The target is a YbjN domain-containing protein from Burkholderiales.

Target sequence: MTMEHTNSNLLTTLNAEQMADAIKAAGCAVTSIEHDGVVRLHSASHGIGFQVLWGNEASPGQYADLTLSCPLRVQGGDLPAGLLAEWHRSKRFARVAQHGDFVVLEMDVLVAGGVSATHLNINLQLWTQMMGQFFLFLRNFTPADASVAAPAAAPAVVEEETVPA

Starting minibinder sequence: GRIEVFFSRSEVLDVEAKGVDGRLFLSVELRDLDTGEVRALNYVFDNVEFISVEKLADNEWRVRFEDNGEIWDIIIRAN

All structures here, and all verdicts on whether a change strengthens, weakens or preserves binding, are computed rather than measured.

## Design 1: Leu25

If leucine goes in place of the binder's Phe25, the starting design is predicted to remain the better binder, so it stays the current lead. On strand 3, Phe25 rests against the target's Pro71, His99, Phe102 and Val104. With leucine, the binder cannot be placed reliably, which suggests that this largely nonpolar patch needs the broad face of a ring.

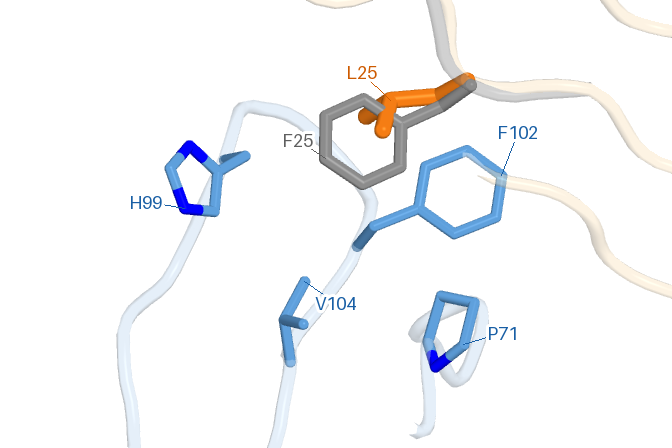
Leucine (orange) in place of Phe25 (gray), overlaid on the earlier pose, with target Pro71, His99, Phe102 and Val104 (blue). In every panel, a dashed line is a polar contact in that particular model; the text follows the consensus of the predictions, so the two can differ.

## Design 2: Lys40

In terms of predicted binding, lysine in place of Ala40 makes the binder inferior to the current lead. This strand 4 alanine has no lasting contact with the target, and the lysine variant yields no trustworthy complex, so the contacts leave the loss unexplained.

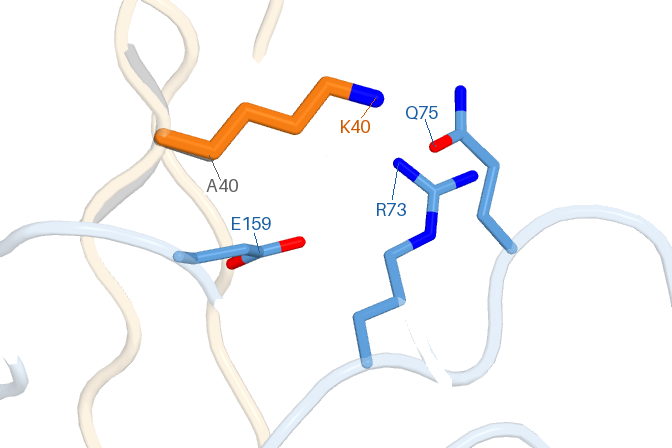
Lysine in place of Ala40, overlaid on the earlier pose, with target Arg73, Gln75 and Glu159.

## Design 3: Gln45

Once glutamine is in place of Phe45, affinity is expected to be about unchanged, and phenylalanine stays. The strand 4 ring lies against the target's Arg40, which glutamine only grazes. The binder also shifts, and its Arg23 gains a hydrogen bond to target His99, perhaps offsetting the lost packing.

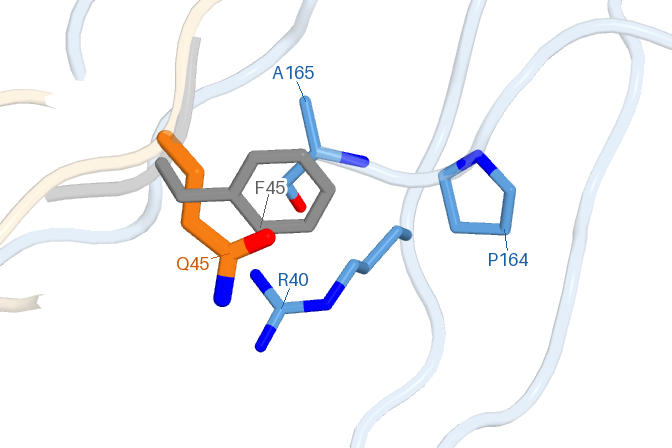
Glutamine in place of Phe45, with target Arg40, Pro164 and Ala165.

## Design 4: Glu39

Glutamate in place of Arg39 amounts to a predicted setback. The arginine, on strand 4, makes no consistent target contact, yet the variant has no dependable bound position. Reversing the charge may be unfavorable, but no specific contact accounts for the result.

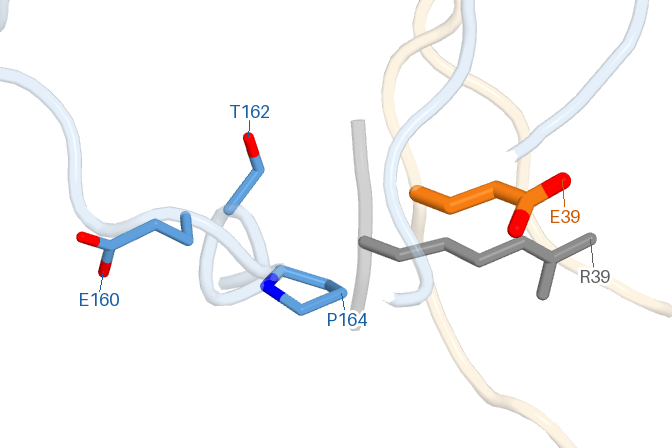
Glutamate in place of Arg39, with target Glu160, Thr162 and Pro164.

## Design 5: Gln18

For glutamine in place of Lys18, the model expects binding to rise sharply, and this design becomes the current lead. The strand 2 lysine forms a salt bridge with the target's Asp101. Glutamine instead settles against that residue and hydrogen-bonds to both its side chain and its backbone, while the binder shifts. A close-fitting neutral amide seems to suit this target loop better than an opposite charge does.

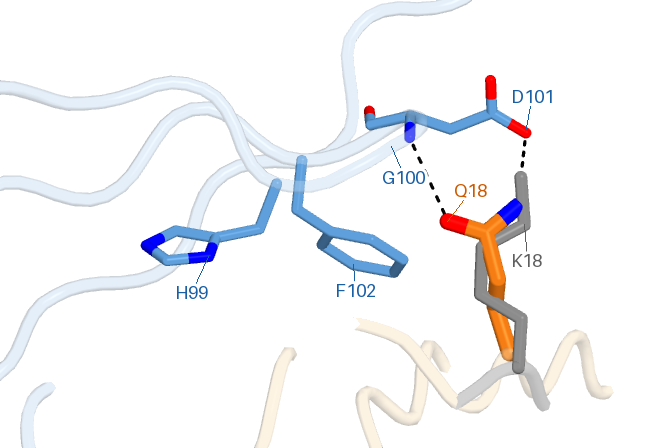
Glutamine in place of Lys18, with target His99, Gly100, Asp101 and Phe102.

## Design 6: Ile26

With isoleucine in place of Leu26, computed affinity rises, and the replacement is kept. Either residue only brushes the target's Phe102, but the binder's Arg23 gains a hydrogen bond to target His99. Side chains branched at the beta carbon favor strands, so isoleucine may help indirectly by steadying strand 3.

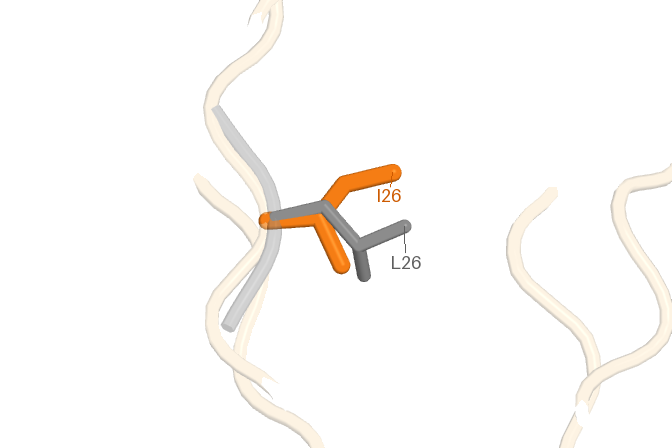
Isoleucine in place of Leu26, with no target residue near enough to show.

## Design 7: Trp25

If tryptophan goes in place of Phe25, the current lead is predicted to be by far the better binder. Tryptophan meets the same target patch, and binder Gln18 gains contact with target Phe102. However, binder Arg23 loses its hydrogen bond to target His99, and binder Val44 parts from target Pro71. The larger ring probably disturbs the fit around it.

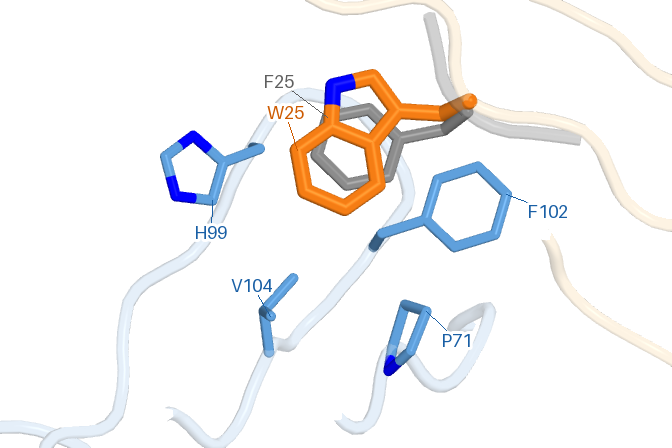
Tryptophan in place of Phe25, with target Pro71, His99, Phe102 and Val104.

## Design 8: Ile25

As for modelled binding, isoleucine in place of Phe25 leaves the binder far inferior to the current lead. No reliable complex emerges, just as with leucine. Being hydrophobic is apparently not enough to stand in for the flat ring that spans the patch around target Phe102.

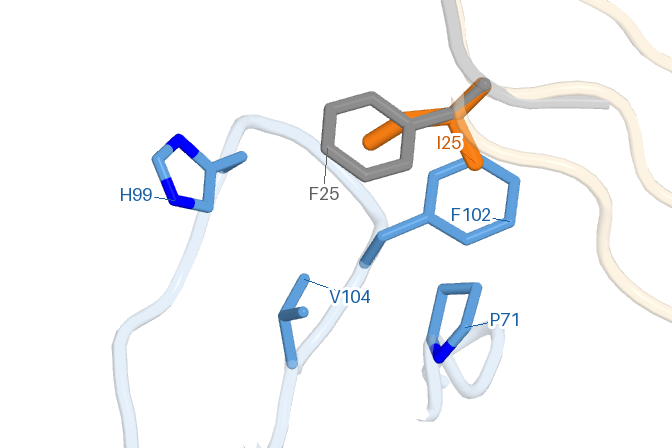
Isoleucine in place of Phe25, overlaid on the earlier pose, with target Pro71, His99, Phe102 and Val104.

## Design 9: Leu44

Once leucine is in place of Val44, predicted affinity stays about level, so valine is retained. This strand 4 position keeps its backbone hydrogen bond to target Gln51 and its contact with target Leu53, but no longer nestles against Gln51 or Pro71. Elsewhere, binder Ile3 reaches target Ile33, while binder Ser27 leaves target Arg73. The gains and losses appear to cancel.

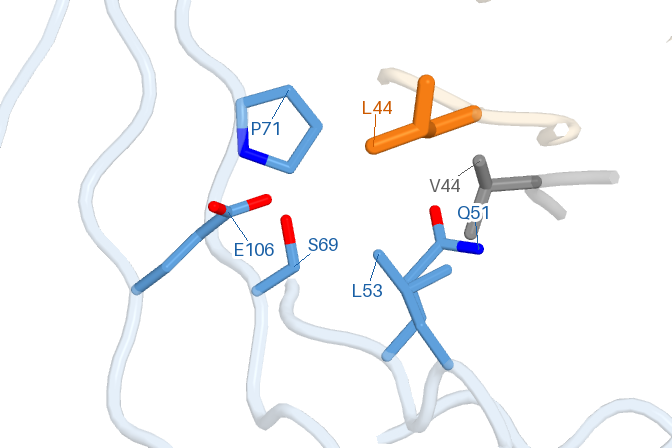
Leucine in place of Val44, with target Gln51, Leu53, Ser69, Pro71 and Glu106.

## Design 10: Trp45

Tryptophan in place of Phe45 counts as a predicted improvement and joins the current lead. The larger ring still lies against the target's Arg40 and now extends to its His35. That added coverage plausibly outweighs the packing lost between binder Val44 and target Gln51.

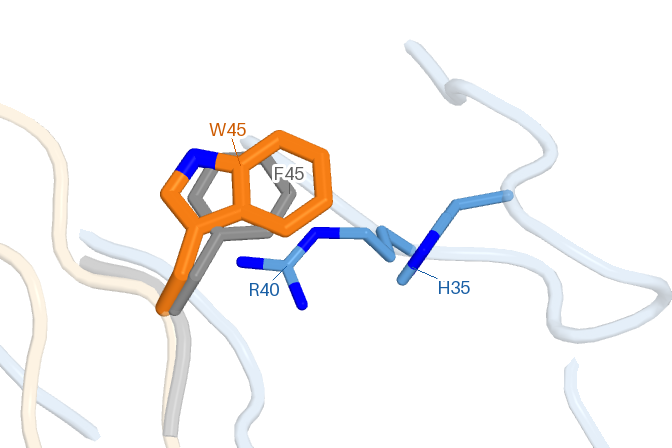
Tryptophan in place of Phe45, with target His35 and Arg40.

## Design 11: Val41

For valine in place of Leu41, binding is expected to rise, and the replacement is carried forward. Neither side chain holds a stable target contact. Along the same strand, binder Val44 regains its packing against target Gln51, while binder Asn42 loses touch with target Leu72. Valine's preference for strands may help position strand 4, though the contacts do not establish this.

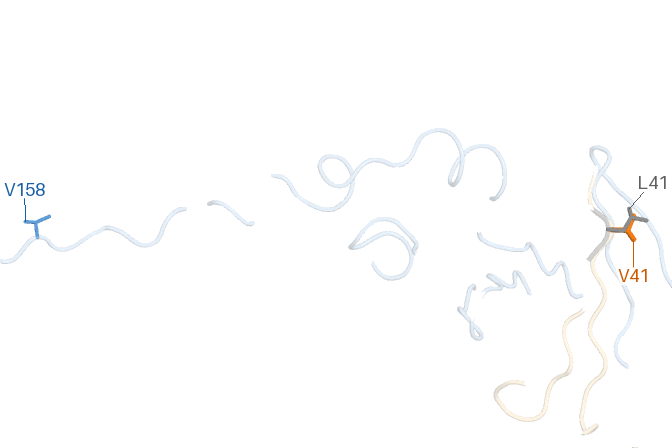
Valine in place of Leu41, with target Val158.

## Design 12: His43

With histidine in place of Tyr43, modelled affinity falls below the current lead's. Both strand 4 rings lean on target His42, and histidine adds a hydrogen bond to target Glu161. The binder's Ile3, Trp45 and Asp46 also gain contacts. The losses presumably matter more: binder Val44 gives up its backbone hydrogen bond to target Arg40 and its contact with target Leu53, and binder Arg23 releases target His99.

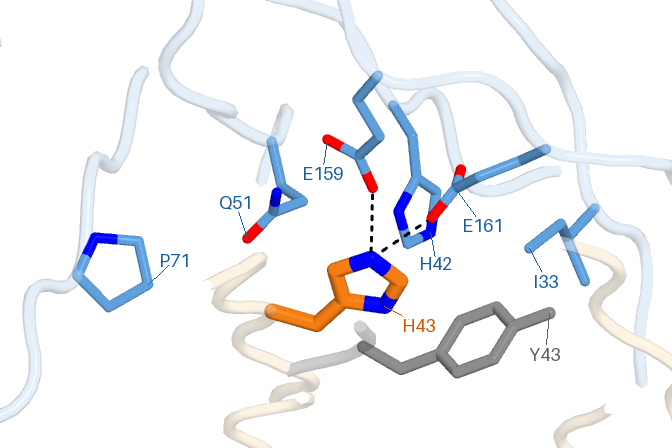
Histidine in place of Tyr43, with target residues including His42, Gln51 and Glu161.

## Design 13: Asp44

If aspartate goes in place of Val44, the current lead is expected to remain the stronger binder. Aspartate still touches the target's Leu53 and Pro71 and hydrogen-bonds to its Ser69. The backbone hydrogen bonds to target Arg40 and Gln51 pass to binder Asp46 and Asn42 respectively, and contact with target His99 thins. The likely cost is a negative charge among nonpolar neighbors and close to the target's Glu106.

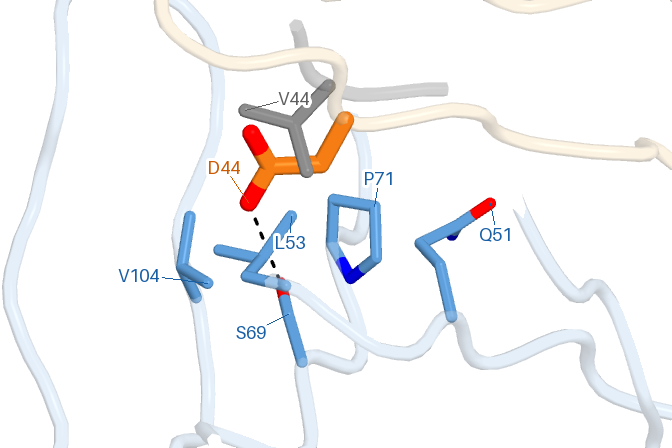
Aspartate in place of Val44, with target Gln51, Leu53, Ser69, Pro71 and Val104.

## Design 14: Tyr46

In predicted binding, tyrosine in place of Asp46 puts the binder behind the current lead. The strand 4 aspartate scarcely reaches target Leu53, whereas tyrosine presses against it and hydrogen-bonds to target Glu106. Binder Arg23 also settles against target His99. These gains do not explain the decline, although the binder shifts, possibly into a poorer overall fit.

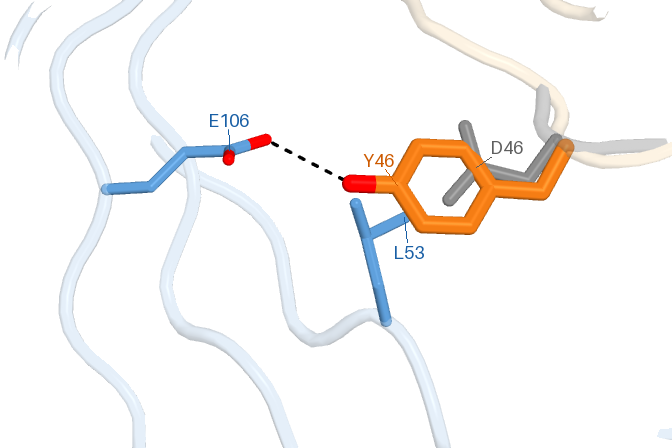
Tyrosine in place of Asp46, with target Leu53 and Glu106.

## Design 15: Tyr25

Once tyrosine is in place of Phe25, affinity is predicted to be lower, and phenylalanine stays. Tyrosine covers the same patch and adds a hydrogen bond to target His99. Yet the binder's Asp21 and Arg23 both lose their hydrogen bonds to that histidine, and Asp21 its packing too. The hydroxyl seems to displace more useful partners.

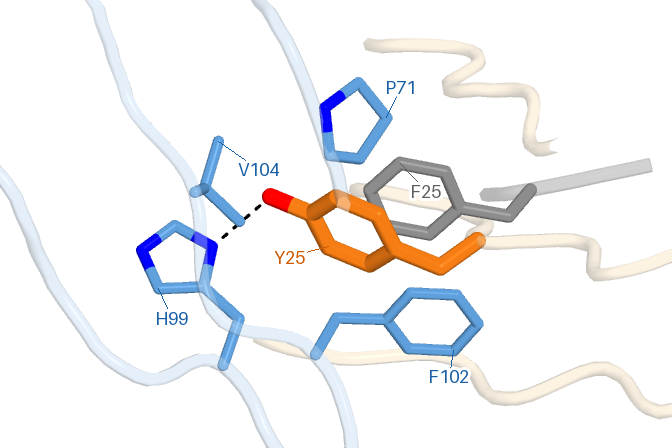
Tyrosine in place of Phe25, with target Pro71, His99, Phe102 and Val104.

## What the predictions favor

Design 11 is the best of the series and is predicted to bind far better than the start. It carries Gln18, Ile26, Val41 and Trp45, and its interface is modelled with confidence.

Final sequence: GRIEVFFSRSEVLDVEAQGVDGRLFISVELRDLDTGEVRAVNYVWDNVEFISVEKLADNEWRVRFEDNGEIWDIIIRAN

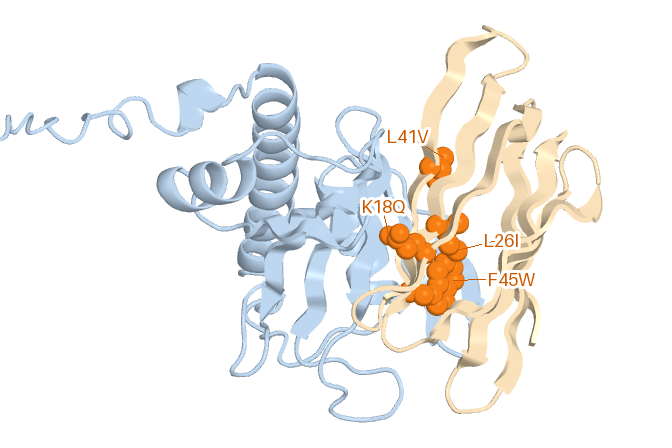
The final complex, with the target pale blue, the binder pale orange and side chains that differ from the start as orange spheres.

The predictions favor a binder that presents phenylalanine at position 25 to the target's Pro71, His99, Phe102 and Val104. Beside that patch, they prefer glutamine to lysine at binder position 18, where the amide engages target Asp101. The binder's Asp21 and Arg23 hydrogen-bond to target His99, and its Glu16 and Arg23 form salt bridges with target Arg73 and Glu106 respectively, though these binder positions are not varied here.

On strand 4, the favored binder has tyrosine at 43 against target His42, a nonpolar valine or leucine at 44 against target Leu53, and tryptophan at 45, which in the final model rests on target Arg40 and hydrogen-bonds to target His35. Beta-branched residues at binder positions 26 and 41 are preferred despite little or no direct contact.

In the binder, the predictions argue against aliphatic side chains or enlarged rings at 25, a negative charge at 39 or 44, lysine at 40, histidine at 43 and tyrosine at 46. Several of these losing replacements add a hydrogen bond, so any new contact should be weighed against what it disturbs.